Mutations in an antibody Fv modelled against RlpA

Target, the probable endolytic peptidoglycan transglycosylase RlpA (possibly a single domain of it): MRRIFLISALIFLASCAPGGHQWVEYGIASWYGPGFHGRRTASGEVFDMYKLTAAHNHLPFGTIVEVTNLENGKKVTVRINDRGPHKRGRIIDLSYRAAQKIGLIGPGLARVRVRVLKWGKRP

Starting Fv: VH: QVQLKESGPGLVAPSQSLSITCTVSGFSLTSDHVHWVRQPPGKGLEWLGVIMRDGNKFYNSALMSRVSISKDNSKSQVFLKMKSLQTDDTAMYYCARTGLNTGLGPYAIDYWGQGTSVTVSS VL: QAVVTQESALTTSPGETVTLTCRSSTGADLTEYAVNWVQEKPDHLFTGLIGGTSSRIPGVPARFSGSLIGDKAALTITGAQTEDEAIYFCALIHKTDVVFGGGTKLTVL

Heavy- and light-chain residues carry the prefixes H: and L:, and unprefixed residues belong to the target. Numbering runs sequentially along each chain and follows no antibody scheme. All structures and binding effects described here are computed, and none has been measured.

The site centres on the target loop that carries P34, G35 and H37, against which CDR-H3 and L:A34 lie. On one side, CDR-H1 and CDR-H2 meet Y50, and CDR-H2 also reaches I105 and the helical residues Y96 and Q100. On the other, acidic residues of CDR-L1 pair with K87 and R90, while CDR-L3 contacts S30, W31 and G108. Each design is built on and compared with the reference, meaning the best design so far, which is initially the starting Fv.

Design 1. According to the prediction, H:D54->N, H:N56->K, H:F58->Y and H:G103->S together make the Fv much worse at holding the target. In the reference, H:D54 lies against Y50 and hydrogen-bonds to Q100, H:N56 hydrogen-bonds to Y96, and H:F58 rests on Y96 and I105. H:G103, in CDR-H3, only grazes V46. The variant has no reliable pose, so its contacts are unknown. Removing an acid and adding a long cation may upset the hydrogen bonding between CDR-H2 and the helix, but no single mutation can be blamed.

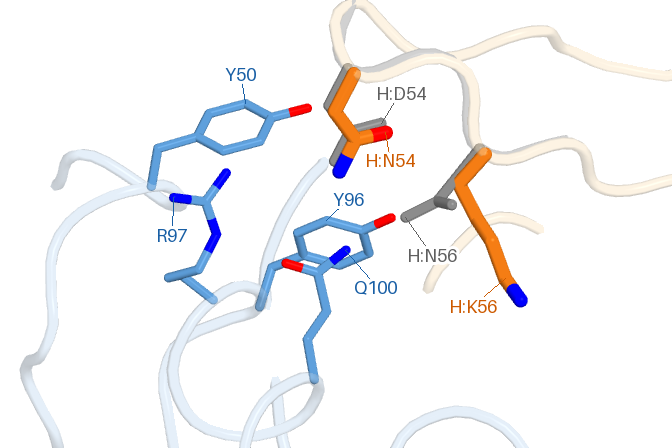
H:D54->N and H:N56->K overlaid on the reference pose near Y50, Y96 and Q100, with old side chains gray, new ones orange and target residues blue. In every panel, a dashed line is a polar contact in that particular model; the discussion ignores those that don't recur across predictions.

Design 2. The predicted affinity of the L:A34->G variant is far lower than that of the reference. The methyl group of this CDR-L1 alanine sits against G35, and without it the model cannot place the Fv with confidence. Since G35 has no side chain, the methyl probably supplies a close fit against the target backbone. Glycine may also loosen the CDR.

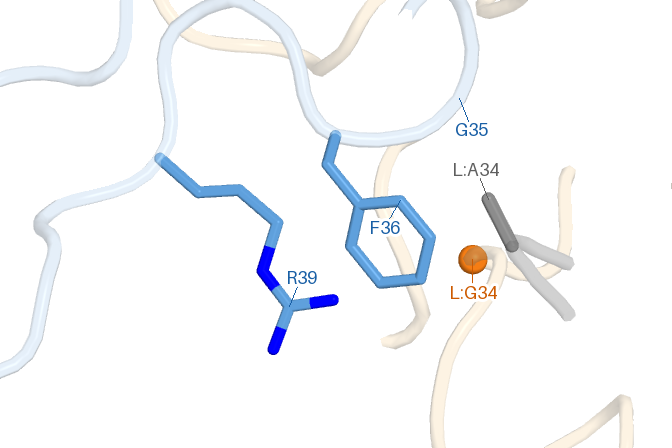
L:A34->G overlaid on the reference pose beside G35, F36 and R39.

Design 3. In the presence of H:F58->L, H:G105->P, L:A34->R and L:G52->K, modelled binding appears greatly diminished. The original residues cover Y96 and I105 (H:F58), skim G38 (H:G105), abut G35 (L:A34) and make a backbone hydrogen bond to R39 (L:G52, in CDR-L2). No dependable complex emerges. Long cationic side chains at the two light-chain positions could crowd the G35 loop and repel R39, although the heavy-chain mutations may contribute as well.

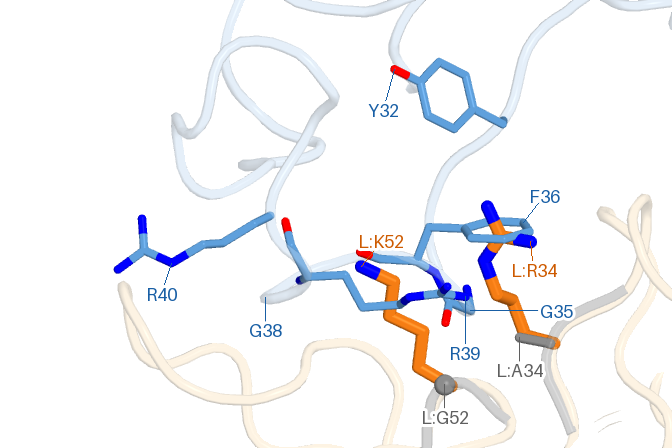
L:A34->R and L:G52->K overlaid on the reference pose near G35, F36, R39 and R40.

Design 4. The H:T102->I variant, modelled in complex with the target, is seemingly a stronger binder. The CDR-H3 threonine makes no persistent contact, whereas isoleucine packs against H37, V46 and D48. Both residues are β-branched, but isoleucine is longer and lacks the hydroxyl, so the gain plausibly comes from burying nonpolar surface around V46. This design becomes the reference.

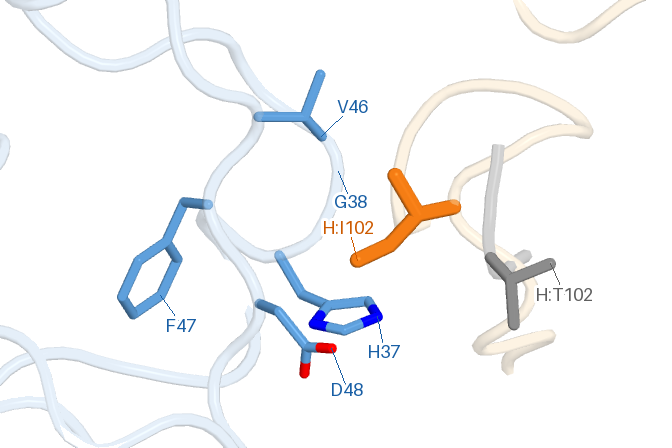
H:T102->I with H37, V46 and D48.

Design 5. Combining H:R53->I, H:D54->L, H:I102->N and L:Y33->M is predicted to leave the Fv with a much poorer hold on the target. The pose shifts. H:I53 loses the arginine's packing on Y50, and H:L54 lies against R39 in place of the aspartate's contact with Y50 and hydrogen bonds to Y96 and Q100. H:N102 gives up the isoleucine's packing, and position L:33 trades a faint contact with F36 for equally faint ones with I105 and G106. Although L:T96 now meets P34, contacts from H:H33 to Y50, H:N56 to Y96 and L:K95 to G108 disappear. The likely cause is the joint loss of polar anchoring in CDR-H2 and nonpolar packing in CDR-H3.

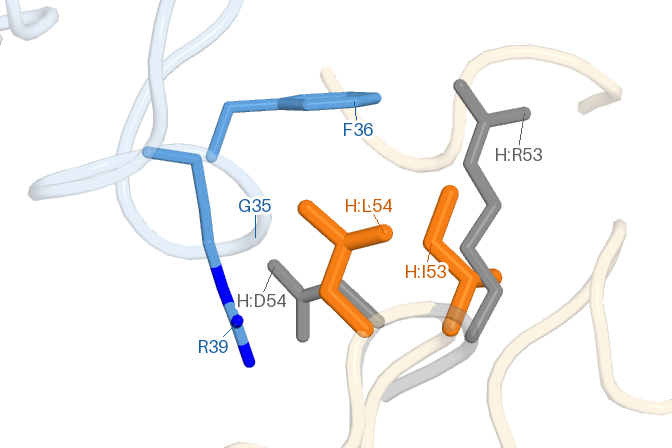
H:D54->L and H:R53->I near G35, F36 and R39, with the earlier Fv overlaid on the new pose.

Design 6. With L:A34->G, now on the H:I102 background, computed affinity is far below that of the reference. The methyl contact with G35 is again removed, and again no trustworthy pose results. The added CDR-H3 packing apparently cannot make up for it.

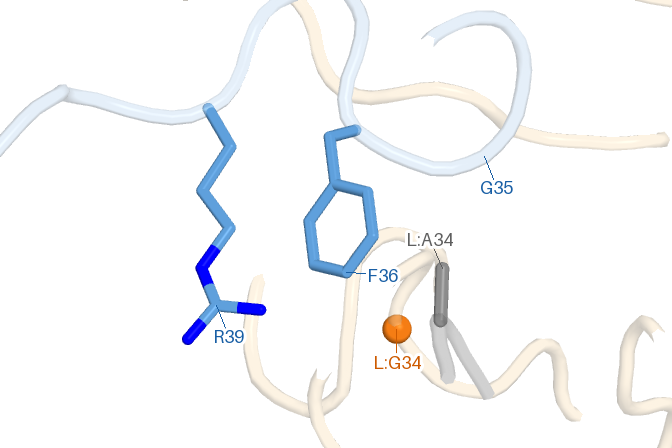
L:A34->G overlaid on the reference pose next to G35, F36 and R39.

Design 7. When H:R53->Y, H:N56->L, H:P106->D and H:Y107->W are present, predicted binding is sharply reduced. In the reference, H:R53 lies on Y50, H:N56 hydrogen-bonds to Y96, and H:P106 brushes H37 and G38. H:Y107 covers P34, G35 and H37 and shares a main-chain hydrogen bond with H37. The variant's pose is uncertain. Leucine cannot replace the asparagine's hydrogen bond, and a larger ring next to a lost proline may distort CDR-H3, but these effects cannot be separated.

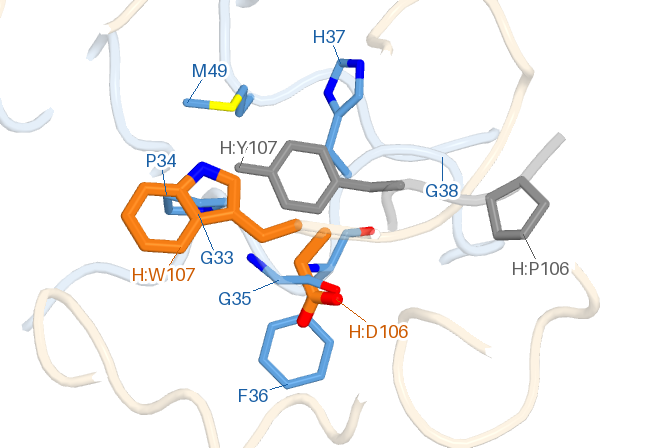
H:Y107->W and H:P106->D overlaid on the reference pose along the target segment from G33 to G38.

Design 8. The variant carrying H:D54->E, H:Y107->F, L:G52->D and L:T53->S is modelled as a much weaker binder. The heavy-chain mutations are conservative, but affect residues that engage Y50, Y96 and Q100 (H:D54) and the P34 loop (H:Y107). In this reference, L:G52 and L:T53 only skim R39, with L:G52 also near G35. No pose can be assigned with confidence. Glutamate may overreach the aspartate's partners, or a side chain at L:52 may not fit, so preserving the general chemistry of most positions is apparently not enough.

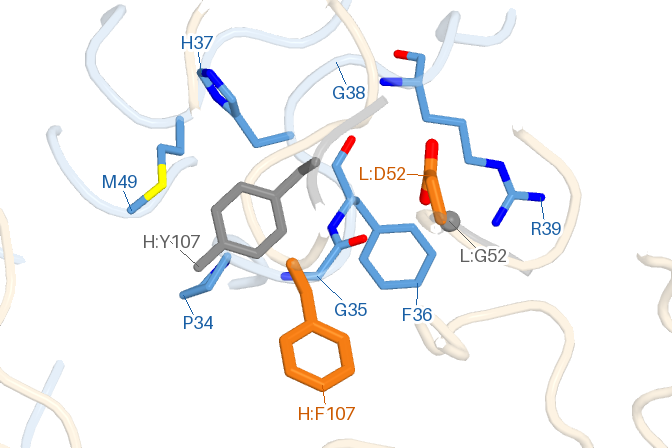
H:Y107->F and L:G52->D overlaid on the reference pose near P34, G35, H37 and R39.

Design 9. According to the prediction, H:D54->I makes the Fv far worse at holding the target. Isoleucine might still cover Y50, but its side chain cannot hydrogen-bond to Y96 or Q100, and the model finds no convincing pose. This single mutation shows that the position matters in its own right. Together with the other replacements so far, it suggests a preference for a short, acidic hydrogen-bond acceptor.

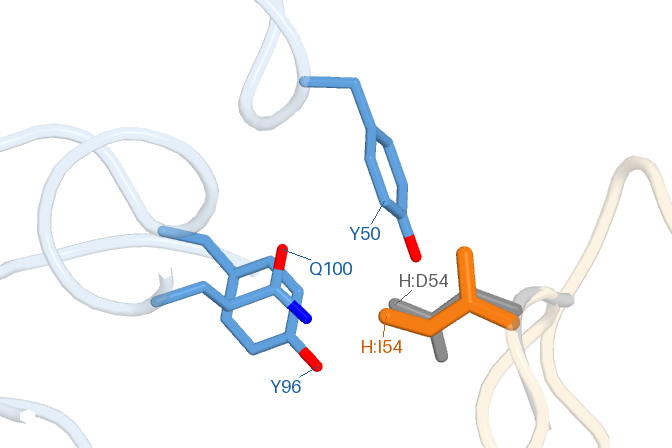
H:D54->I overlaid on the reference pose with Y50, Y96 and Q100.

Design 10. For the variant with H:R53->Y, H:D54->S, H:P106->H and L:K95->W, expected affinity is much lower than for the reference. Besides altering the CDR-H2 pair on Y50 and the proline beside H37 and G38, it removes a CDR-L3 lysine that hydrogen-bonds to S30 and lies along W31 and G108. The complex is not reliably modelled. Serine may be too short to reach Y96 and Q100, and tryptophan is unlikely to reproduce the lysine's slender chain and polar tip.

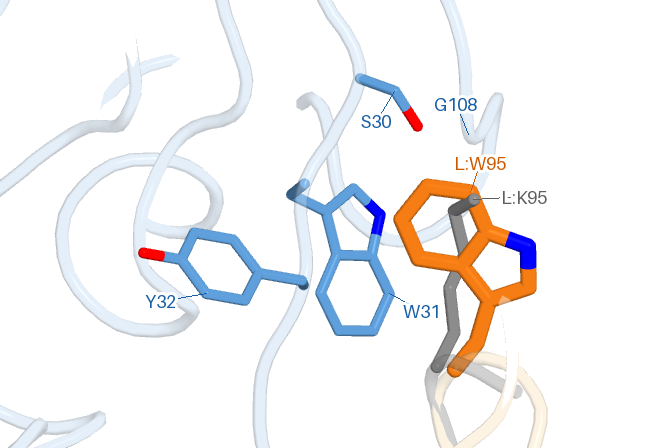
L:K95->W overlaid on the reference pose near S30, W31 and G108.

Design 11. In the presence of L:Y33->H, computed binding appears severely diminished. The tyrosine makes only a glancing contact with F36, yet the variant has no credible pose. The contacts do not explain a loss this large. The tyrosine may help to shape CDR-L1, which carries L:E32 and L:A34 on either side of it.

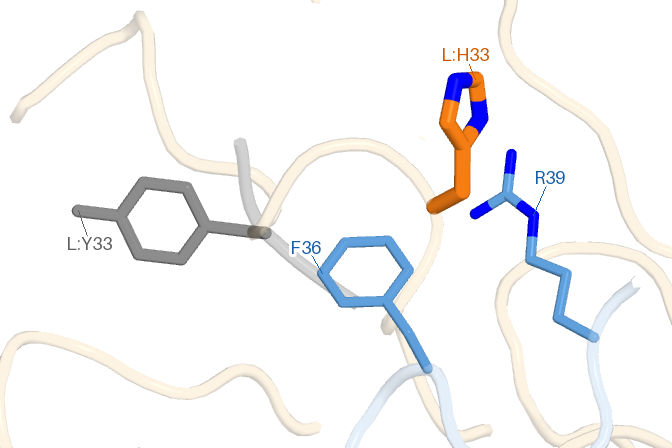
L:Y33->H overlaid on the reference pose beside F36 and R39.

Design 12. Modelled with the target, the variant combining H:H33->N, H:N101->S, H:Y107->T and L:E32->D is seemingly a stronger binder. H:T107 keeps the main-chain hydrogen bond and packing with H37, and exchanges the ring's coverage of P34 and G35 for a hydrogen bond to the P34 backbone. L:D32 forms salt bridges with both K87 and R90, whereas the reference glutamate pairs with R90 and merely packs on K87. H:N33 only grazes M49 and Y50, where histidine packed on Y50, and position H:101 makes no lasting contact before or after. Elsewhere, H:L100 gains packing on M49 and H:P106 on R39. Smaller side chains may let CDR-H3 settle closer while the charges pair better, but the credit belongs to the set. All four mutations pass into the new reference.

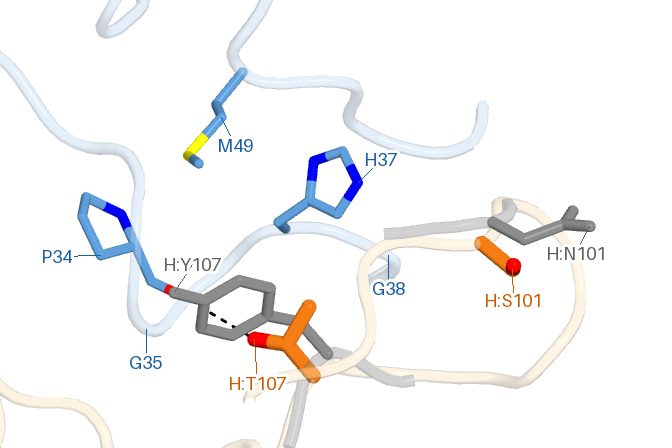
H:Y107->T and H:N101->S with P34, G35, H37 and M49.

Design 13. The model makes the Fv much worse at holding the target with H:R53->I, H:L100->F, L:T31->R and L:D32->E. H:I53 still lies on Y50, and H:N33 gains a hydrogen bond to it. H:F100 packs on H37 and D48, but lacks the leucine's contact with M49 and backbone hydrogen bond to H37. H:I102 also loses H37 and V46, perhaps displaced by the ring. L:R31 stays peripheral, near F36 and H86, while neither L:E32 nor L:D29 forms a salt bridge with K87. The added cation and longer acid may both disturb this charged patch.

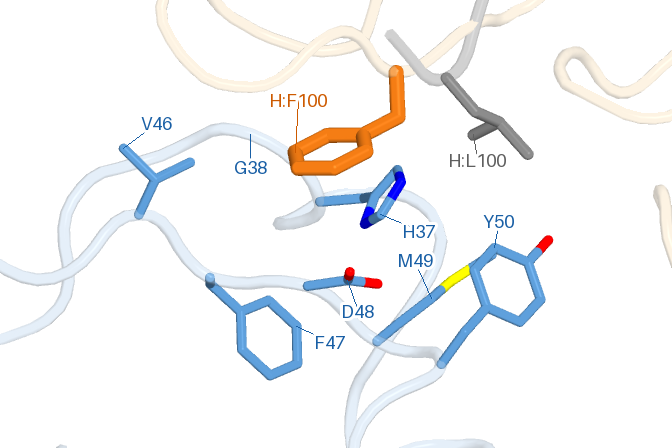
H:L100->F among H37, V46, D48 and M49.

Design 14. The predicted affinity of the variant with H:R53->F, H:D54->F, H:L100->W and L:T96->V falls far short of that of the reference. Aromatic rings replace the charged pair on Y50 and the leucine against H37 and M49, while valine replaces a CDR-L3 threonine that lightly touches W31 and P34. No reliable pose is obtained. Losing the aspartate's hydrogen bonds could suffice, as design 9 suggests, and tryptophan may be too bulky at H:100.

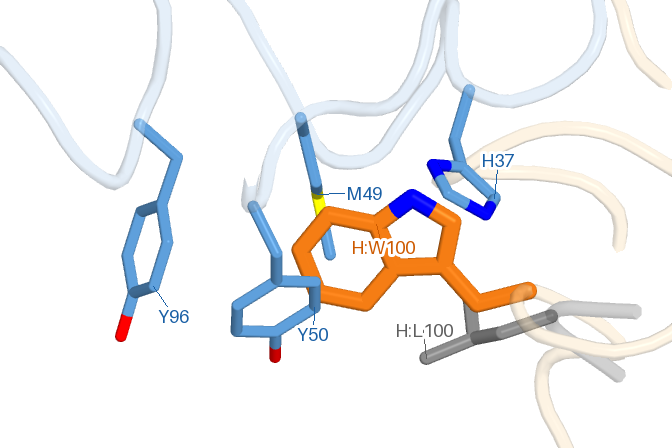
H:L100->W overlaid on the reference pose near H37, M49, Y50 and Y96.

Design 15. With H:R53->K, H:F58->W, H:L100->I and H:G105->R, modelled binding appears strongly diminished. H:K53 preserves the packing on Y50, and H:R105, like the glycine, has little contact with the target. H:W58 keeps I105 but loses Y96, and H:I100 keeps its contacts with H37 but loses M49. Also gone are the contacts of H:M52 with Y96, H:D54 with Q100 and H:I102 with H37, a loss apparently not offset by a backbone hydrogen bond from L:G52 to R39. Even replacements of similar chemistry may therefore unseat their neighbours, although none is tested alone here.

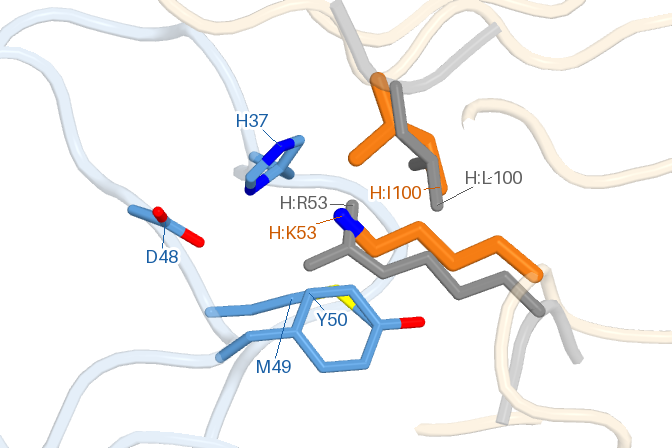
H:L100->I and H:R53->K with H37, D48, M49 and Y50.

Design 16. The L:A34->G variant of the current reference is, in the modelled complex, seemingly a weaker binder. This time a pose is retained, in which glycine only skims G35 and F36 instead of packing on G35, and L:G52 gains a backbone hydrogen bond to R39. The penalty is smaller than in designs 2 and 6, possibly because the rest of the interface is now more secure.

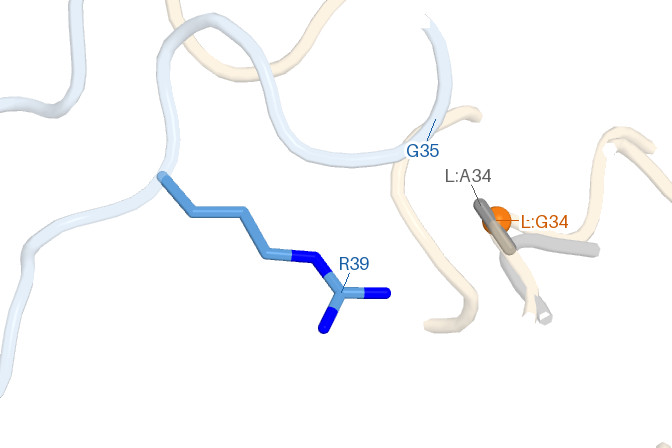
L:A34->G with G35 and R39.

The best design overall is design 12, which carries H:H33->N, H:N101->S, H:T102->I, H:Y107->T and L:E32->D. It is predicted to bind far better than the starting Fv, and its interface is modelled with confidence.

Final Fv: VH: QVQLKESGPGLVAPSQSLSITCTVSGFSLTSDNVHWVRQPPGKGLEWLGVIMRDGNKFYNSALMSRVSISKDNSKSQVFLKMKSLQTDDTAMYYCARTGLSIGLGPTAIDYWGQGTSVTVSS VL: QAVVTQESALTTSPGETVTLTCRSSTGADLTDYAVNWVQEKPDHLFTGLIGGTSSRIPGVPARFSGSLIGDKAALTITGAQTEDEAIYFCALIHKTDVVFGGGTKLTVL

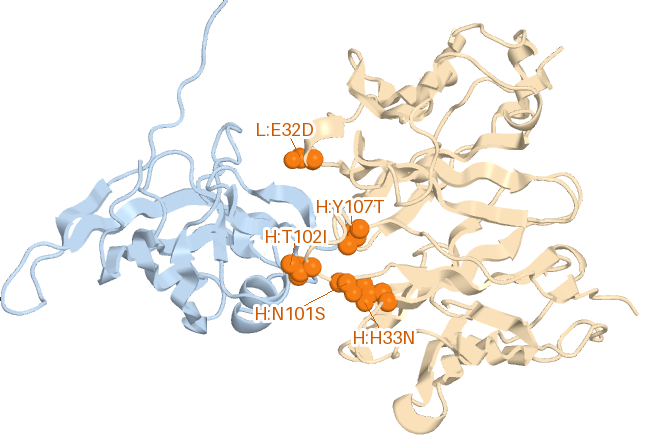
The whole final complex, with the target pale blue, the Fv pale orange and side chains that differ from the start shown as orange spheres.

The predictions favor a close fit to the target segment from P34 to R39, flanked by polar anchors. Single mutations give the firmest guidance, supporting a nonpolar isoleucine at H:102 against H37, V46 and D48, an aspartate at H:54 for Y96 and Q100, an alanine at L:34 against G35, and a tyrosine at L:33, whose role may be structural. Combined mutations and contacts further favor leucine at H:100 on H37 and M49, proline at H:106 on G38 and R39, a small hydroxyl-bearing threonine at H:107, and short acids at L:29 and L:32 facing K87 and R90. The modelled interface also relies on H:R53 against Y50, on H:M52, H:N56 and H:F58 around Y96, and on L:K95 at S30 and W31. The changes to avoid are replacing H:D54, removing the L:A34 methyl and exchanging L:Y33 for histidine. With less certainty, the predictions also disfavor aromatic bulk at H:100 and added positive charge near R39 or K87.